A nanobody against a helix-turn-helix protein from Planctomycetota

The target is a helix-turn-helix protein from Planctomycetota, possibly one domain of it: MENSRRFSDQIRDAVNASGMSRYALCKAIGLNQGAMSRFMSGKGGMSLENLDRLAELLGLSIVTKPNDEGSE

The starting binder is a nanobody (VHH): QVQLVESGGGLVQAGGSLRLSCAASGFIDRIKAMYWYRQAPGKEREWVAAINTSSGVRRYADSVKGRFTISRDNAKNTVYLQMNSLKPEDTAVYYCNVMAQLSPSLPQYYWGQGTQVTVSA

The two are predicted to dock like this:
């Protein structure tokens, strides 16, 4: 199933699919738990620095859809 | 499919050391992160350590920092957990977990069967 949601929602999906608790994620990357809570509820953003750490911890990377980016 | 086989568990006295191994097979070039978790009797499973397979960056739960080291075999998708200065509270079943990215799909998570670590006082 393709994920067509916003980039931030895809990050939220990855957090929820992880076996790590929000507490463990926050402690691992040095993020305030309130900031994580606001991000997960859609009520706040996340700095690029914290996004870098989170993506690295979760093994995430940004990709474009190679099949859809051509002239076809 | 990714298959995971853990080994290295056993009985050890407090203060001792053990080294856990987790051998991964199947789609190994797609594994983006590898993890160790543990679950003590009557408790929820908790994260212990992580390693990013690209950058090699390692992260640890506060309860194991300075005592446990996650590492990875360069030639293979084998992850290790070196556990030093073991305490009775480290007693648990230890699970290997990996995240594999099957492009363009969502991340997929794979779990091993677990290996028992028992630390006697």
């Amino acid at each position: 199933m393709e994920n067509s949601r916003r980039f931030s929602d895809q990050i939220r999906d990855a957090v929820n699919a992880s076996g790590m608790s929000r507490y463990a994620l926050c402690k691992a990357i040095g993020l305030n738990q309130g900031a994580m809570s606001r991000f997960m509820s859609g009520k706040g953003g996340m700095s690029l620095e914290n996004l870098d750490r989170l993506a690295e911890l979760l093994g995430l990377s940004i990709v474009t859809k190679p099949n859809d980016e051509g002239s076809e | 499919q990714v298959q995971l086989v853990e080994s290295g568990g056993g009985l050890v006295q407090a203060g001792g050391s053990l080294r856990l191994s987790c051998a991964a097979s199947g789609f190994i070039d797609r594994i983006k992160a590898m993890y160790w978790y543990r679950q003590a009797p009557g408790k929820e499973r908790e994260w212990v350590a992580a390693i990013n397979t690209s950058s090699g960056v390692r992260r640890y739960a506060d309860s194991v920092k300075g005592r446990f080291t996650i590492s990875r075999d360069n030639a293979k998708n084998t992850v290790y957990l070196q556990m030093n200065s073991l305490k009775p509270e480290d007693t648990a079943v230890y699970y290997c977990n990996v995240m594999a990215q099957l492009s363009p799909s969502l991340p997929q998570y794979y779990w091993g069967q677990g290996t028992q670590v028992t630390v006697s006082a």

Numbering runs sequentially along each chain and follows no antibody scheme. The site joins two stretches of the target, each part helix and part loop: one from Ala17 to Ala28, the other from Glu56 to Ser61. At the start, binder Tyr37 and Trp47 lie against target Met20, binder Tyr35 and Asn52 hydrogen-bond to the backbone of target Leu57 and Glu56 respectively, and binder Asp62 forms a salt bridge with target Lys27. All structures and binding effects here are computed, not measured. Each variant is made from, and compared with, the best binder so far, called the working design.

The first variant is A33V+V57H+M99F. Ala33 in CDR1 only grazes target Leu57, Leu58 and Gly59, Val57 in CDR2 rests against target Glu56, and Met99 in CDR3 covers target Gly59. Together the substitutions are expected to help, and all three enter the working design. Val33 now meets target Leu58, His57 and Phe99 keep their predecessors' partners, and binder Arg59 settles against target Ala28. A closer fit is a plausible cause, but this variant cannot apportion the credit.

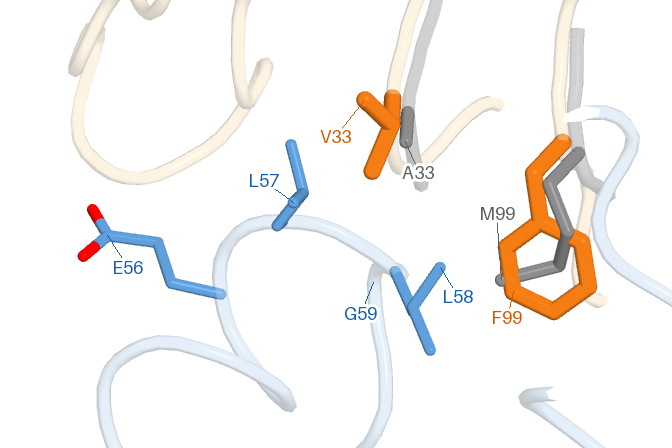
A33V and M99F beside target Glu56 to Gly59, with old side chains in gray, new ones in orange and target residues in blue. These views use one predicted model apiece and draw its polar contacts as dashes; the text counts only contacts that most of the models share.

F99I replaces the ring lying over target Gly59 with a branched aliphatic chain. This is expected to hurt, so Phe99 stays. Ile99 contacts target Leu58 instead, and binder Tyr109 loses its contact with target Ser18. Glycine leaves the backbone exposed, and isoleucine probably covers that surface less well than a flat ring.

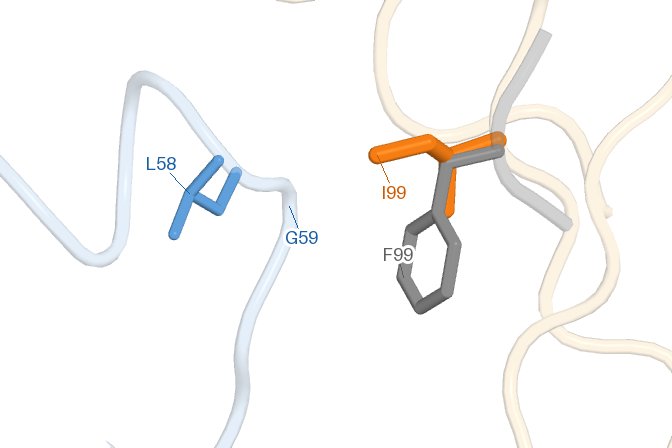
F99I beside target Leu58 and Gly59.

L106P alters a CDR3 residue with no stable target contact. The change is expected to help and is carried forward. Pro106 has no lasting partner either, although binder Trp47 gains a contact with target Ala24. Proline restricts the backbone and may hold the loop in a useful shape, but the contacts do not establish this.

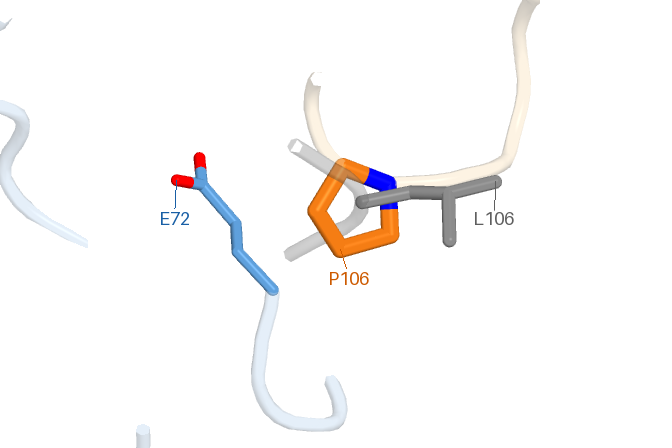
L106P, shown with target Glu72.

Y109F removes the hydroxyl from a CDR3 tyrosine that lies against target Ala17 and Ser18. It is expected to hurt greatly, and Tyr109 is retained. The model can no longer place the binder with confidence. The hydroxyl appears to matter, though no hydrogen bond is identified that would explain why.

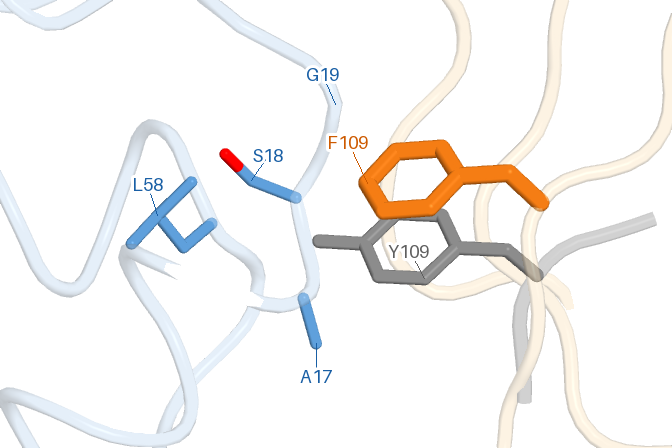
Y109F near target Ala17, Ser18, Gly19 and Leu58.

R59L changes a CDR2 arginine that, in the working design, touches target Ala28, hydrogen-bonds to its backbone and forms a salt bridge with target Glu56. The substitution is expected to hurt badly and is dropped. Leu59 makes nonpolar contacts with target Ala28 and Leu57, which apparently cannot make up for losing the hydrogen bond and the reach to Glu56.

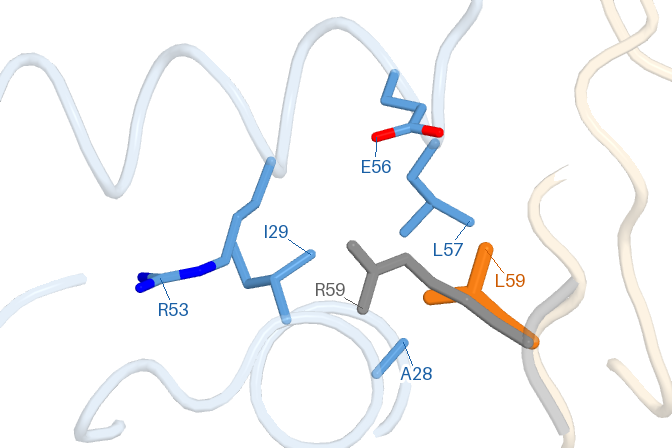
R59L among target Ala28, Ile29, Arg53, Glu56 and Leu57.

H57V restores the starting valine in place of a histidine that both touches and hydrogen-bonds to target Glu56. Little difference is expected, and His57 remains. Valine keeps the contact without the hydrogen bond, suggesting that this bond adds little, perhaps because other binder residues already engage the glutamate.

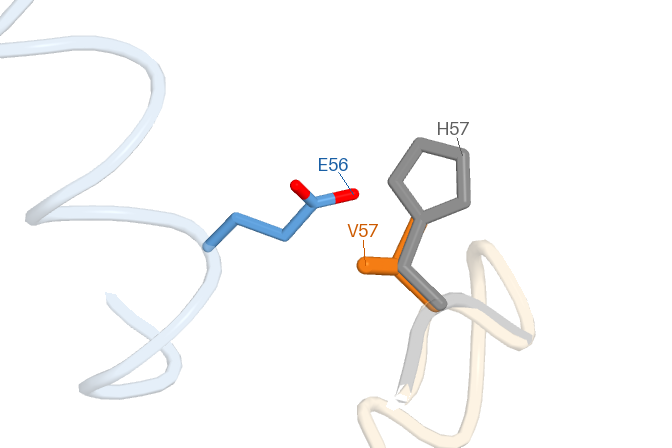
H57V beside target Glu56.

A50G+R59Y+Y109P changes Ala50, which brushes target Leu57, Arg59, which spans target Ala28 and Glu56, and Tyr109, which covers target Ala17 and Ser18. The combination is expected to hurt severely and is set aside. Tyr59 meets target Ala28 and Leu57, while Gly50 and Pro109 make no persistent contact. Binder Tyr37 leaves target Met20 for a hydrogen bond to the Ser18 backbone, binder Phe99 leaves target Gly59, and binder Val33 closes on target Leu58. The interface seems to shift, and no single substitution can be blamed.

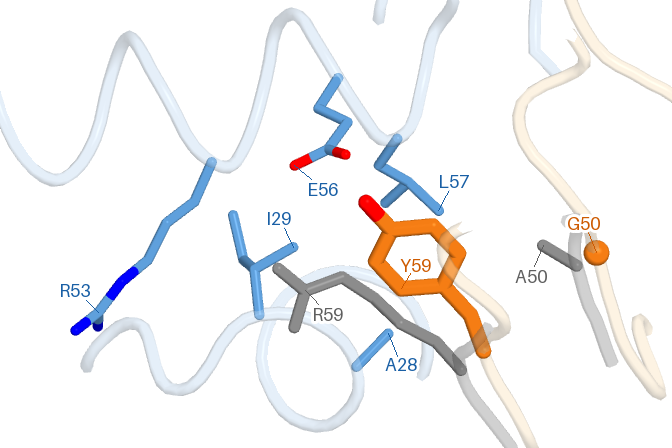
R59Y and A50G near target Ala28, Ile29, Arg53, Glu56 and Leu57.

S55D puts aspartate in place of a CDR2 serine that hydrogen-bonds to target Glu56. This is expected to hurt greatly, so the serine stays. No reliable binding arrangement emerges. The likely reason is that a hydrogen-bond donor has become a negative charge facing another carboxylate.

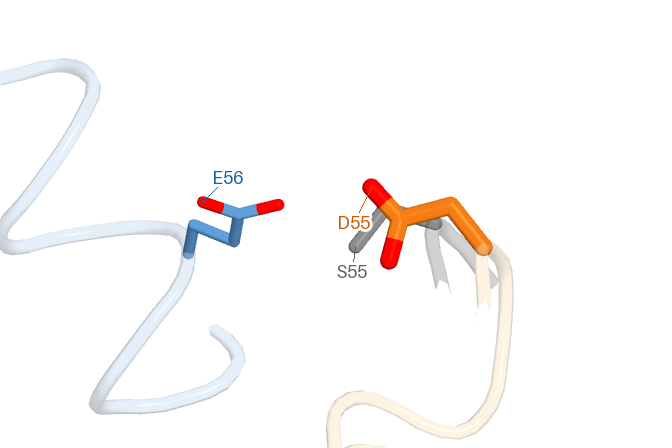
S55D beside target Glu56, with the variant laid onto the working design's pose.

S55D+R59D+Y109F alters two partners of target Glu56, Ser55 and Arg59, along with the tyrosine on target Ala17 and Ser18. The set is expected to hurt severely and is not kept. The binder's placement is again uncertain. S55D and Y109F are each damaging alone, so the effect of Asp59 cannot be separated, although more negative charge near target Glu56 is plausibly unwelcome.

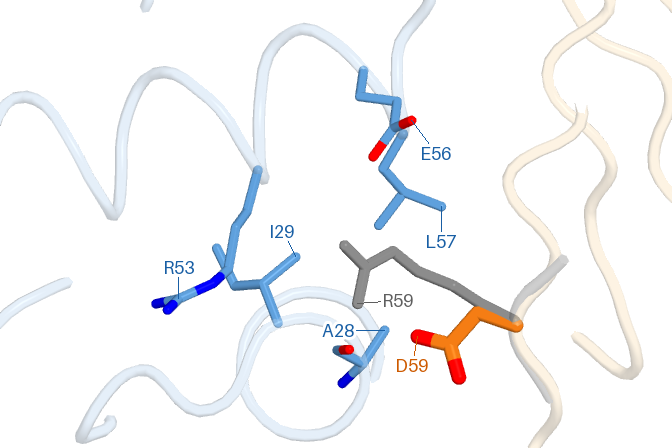
R59D near target Ala28, Arg53, Glu56 and Leu57, with the variant laid onto the working design's pose.

R59Y, on its own, exchanges the arginine between target Ala28 and Glu56 for an aromatic residue. It is expected neither to help nor to hurt, and Arg59 stays. Tyr59 hydrogen-bonds to target Glu56 and lies against Leu57, while binder Trp47 loses target Ala24. The salt bridge thus seems replaceable when the new side chain still reaches the glutamate.

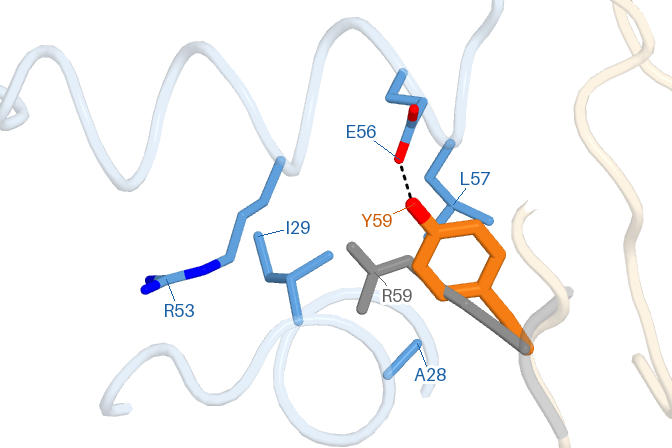
R59Y among target Ala28, Ile29, Arg53, Glu56 and Leu57.

H57V+F99M+P106G changes the histidine on target Glu56, the phenylalanine on target Gly59 and the proline that has no regular partner. The variant is expected to hurt and is discarded. Val57 and Met99 touch the same target residues, and Gly106 remains free. Binder Val33 gains contact with target Leu58, while binder Arg59 no longer rests against target Ala28. Since H57V alone is neutral, the cost probably comes from the lost ring at position 99, a more flexible loop, or both.

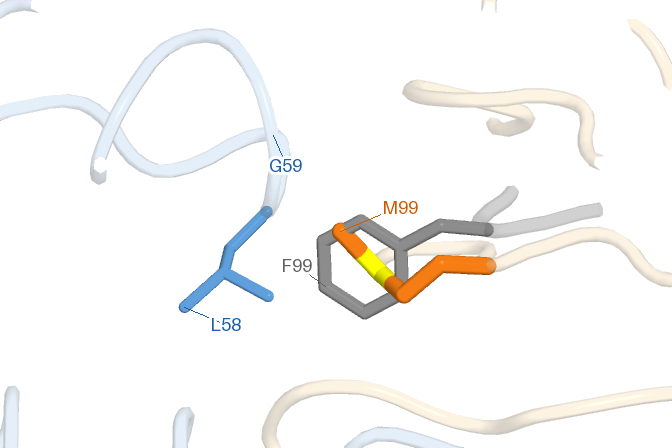
F99M beside target Leu58 and Gly59.

H57K places a positive charge where histidine hydrogen-bonds to target Glu56. Predicted binding is about the same, and the working design is unchanged. Lys57 lies against the glutamate without forming a salt bridge. With valine, histidine and lysine all comparable, simple contact seems to be enough here.

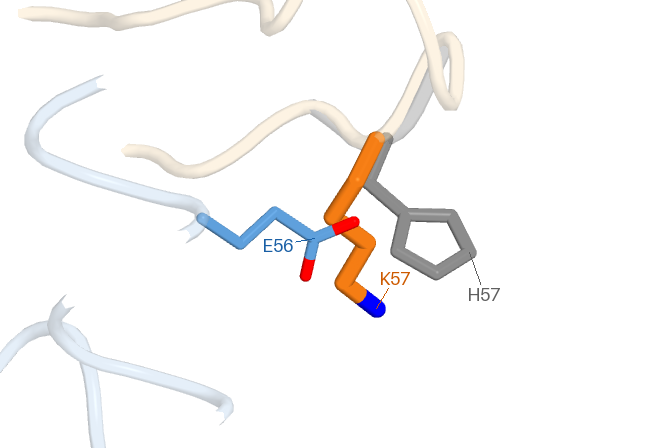
H57K beside target Glu56.

Y109D swaps the tyrosine on target Ala17 and Ser18 for a short acidic residue. It is expected to hurt greatly and is rejected. The model finds no dependable complex. Polarity without the ring appears insufficient, and the added charge may carry its own cost.

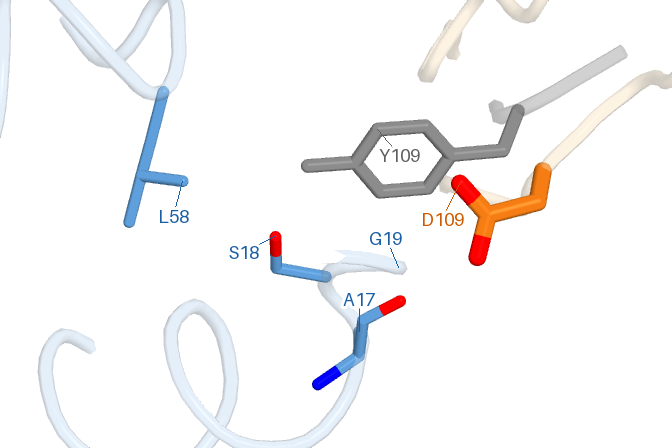
Y109D near target Ala17, Ser18, Gly19 and Leu58, with the variant laid onto the working design's pose.

F99Y adds a hydroxyl to the ring over target Gly59. No appreciable change is expected, so Phe99 is kept. Tyr99 covers the same glycine, which suggests that the ring does the work and the hydroxyl is merely tolerated.

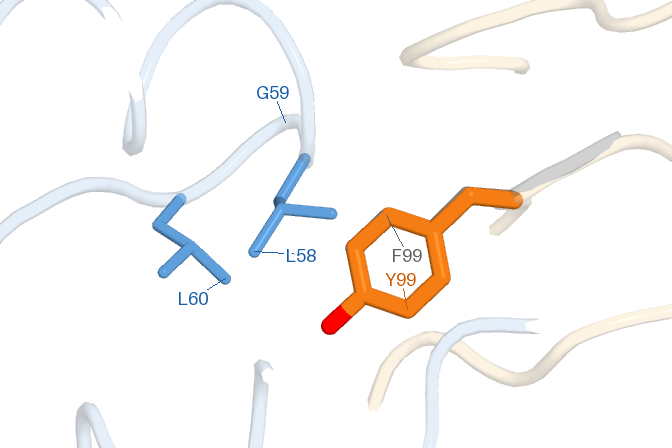
F99Y beside target Leu58, Gly59 and Leu60.

F99W puts a larger ring system at the same contact with target Gly59. This is expected to hurt badly, and Phe99 again stays. Trp99 still covers the glycine and even adds hydrogen bonds to the backbone of target Leu58 and Gly59, so the contacts do not explain the result. The indole may be too bulky to fit without strain.

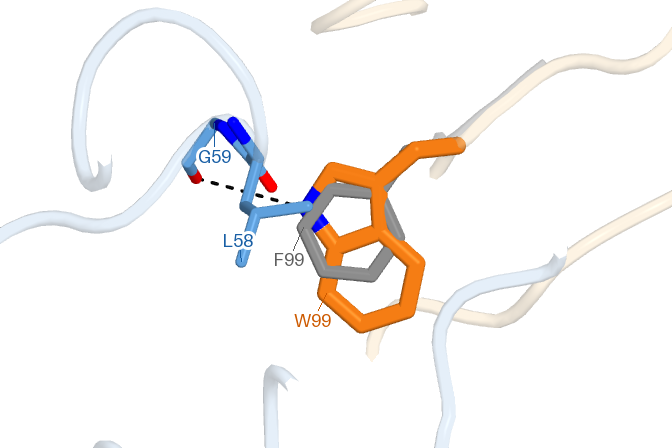
F99W beside target Leu58 and Gly59.

R59A+F99W+P106F replaces the arginine on target Ala28 and Glu56, the ring on target Gly59 and the noncontacting proline. Together they are expected to hurt severely, and none is adopted. Ala59 only skims target Leu57, Trp99 scarcely reaches target Leu58 and Gly59, and Phe106 finds no stable partner. Target Glu56 also loses its packing with binder Asn52 and its hydrogen bond with binder His57. F99W could account for the loss alone, leaving the share of the other two unknown.

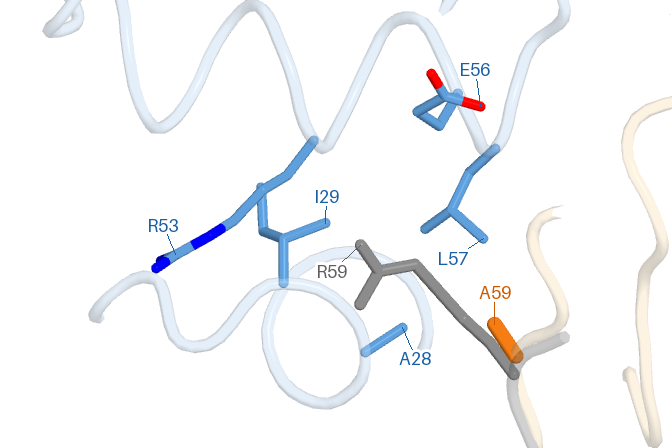
R59A among target Ala28, Ile29, Arg53, Glu56 and Leu57.

V33A returns to alanine at a position that, in the working design, only lightly touches target Glu56 through Gly59. The reversal is expected to hurt greatly, so Val33 remains. Ala33 still grazes target Leu57 to Gly59, and binder Phe99 picks up target Leu60. Such small contact changes hardly explain the loss, and valine may instead fill space or brace neighboring side chains. By isolating one of the first three substitutions, this variant shows that Val33 matters to the prediction.

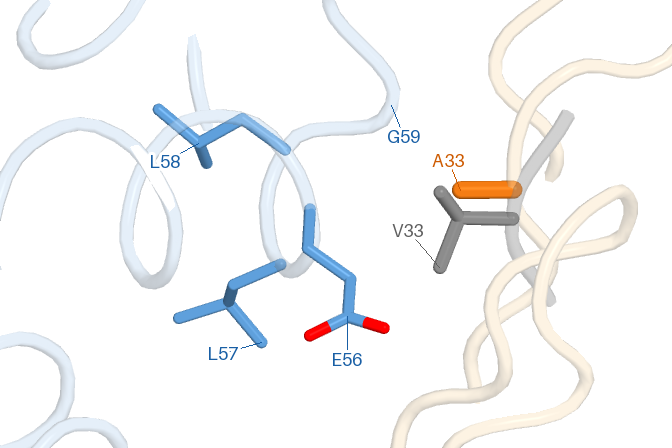
V33A beside target Glu56, Leu57, Leu58 and Gly59.

Y109L offers target Ala17 and Ser18 an aliphatic side chain in place of tyrosine. It is expected to hurt severely and is not carried forward. The binder has no well-defined position on the target. Taken with phenylalanine and aspartate, this suggests that the position needs the ring and its hydroxyl together.

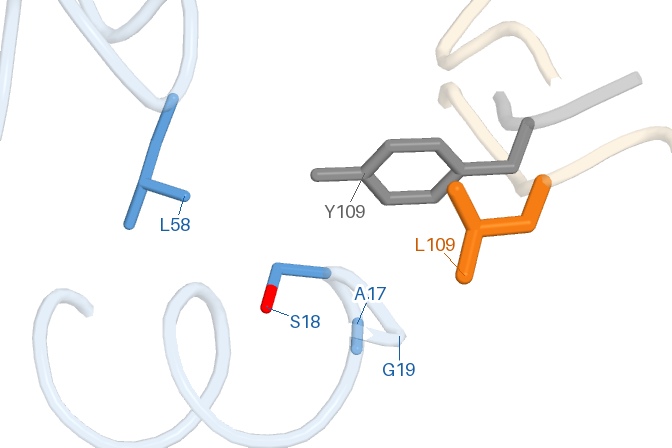
Y109L near target Ala17, Ser18, Gly19 and Leu58.

R59W puts an indole in place of the arginine that bonds to the backbone of target Ala28 and pairs with target Glu56. The substitution is expected to help and joins the working design. Trp59 lies against target Ala28, Glu56 and Leu57 at once, although the arginine's polar bonds are gone and binder Trp47 loses target Ala24. The broad ring probably compensates by spanning both stretches of the site, including the glutamate that leucine does not reach.

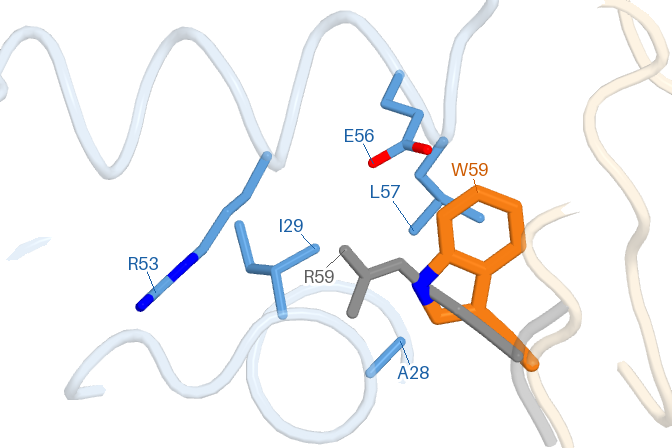
R59W among target Ala28, Ile29, Arg53, Glu56 and Leu57.

The best design overall carries A33V+V57H+R59W+M99F+L106P: QVQLVESGGGLVQAGGSLRLSCAASGFIDRIKVMYWYRQAPGKEREWVAAINTSSGHRWYADSVKGRFTISRDNAKNTVYLQMNSLKPEDTAVYYCNVFAQLSPSPPQYYWGQGTQVTVSA

It is predicted to bind far better than the starting nanobody, and its interface is modelled with confidence.

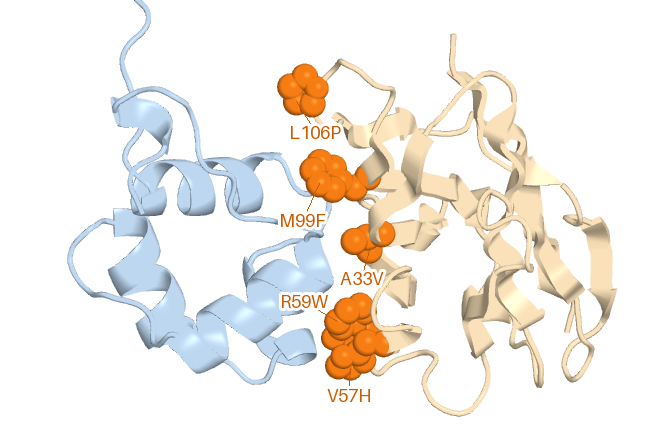
The final complex, with the target in pale blue, the binder in pale orange and the side chains that differ from the start as orange spheres.

The predictions favor a binder that lays aromatic side chains over this target's small residues and exposed backbone. Binder position 59 does best with tryptophan across target Ala28, Glu56 and Leu57, with arginine and tyrosine next. Position 99 suits phenylalanine or tyrosine over target Gly59, and position 109 accepts only tyrosine among the residues tried. Binder Val33 and Pro106 are favored despite little or no direct contact. Near target Glu56, binder Ser55 supplies a neutral hydrogen-bond donor, while position 57 is permissive. Binder Tyr35, Tyr37, Trp47, Asn52 and Asp62 carry the rest of the modelled interface, though none is tested by substitution. The predictions argue against aspartate at 55, leucine at 59, isoleucine or tryptophan at 99, alanine at 33, and giving up the tyrosine at 109.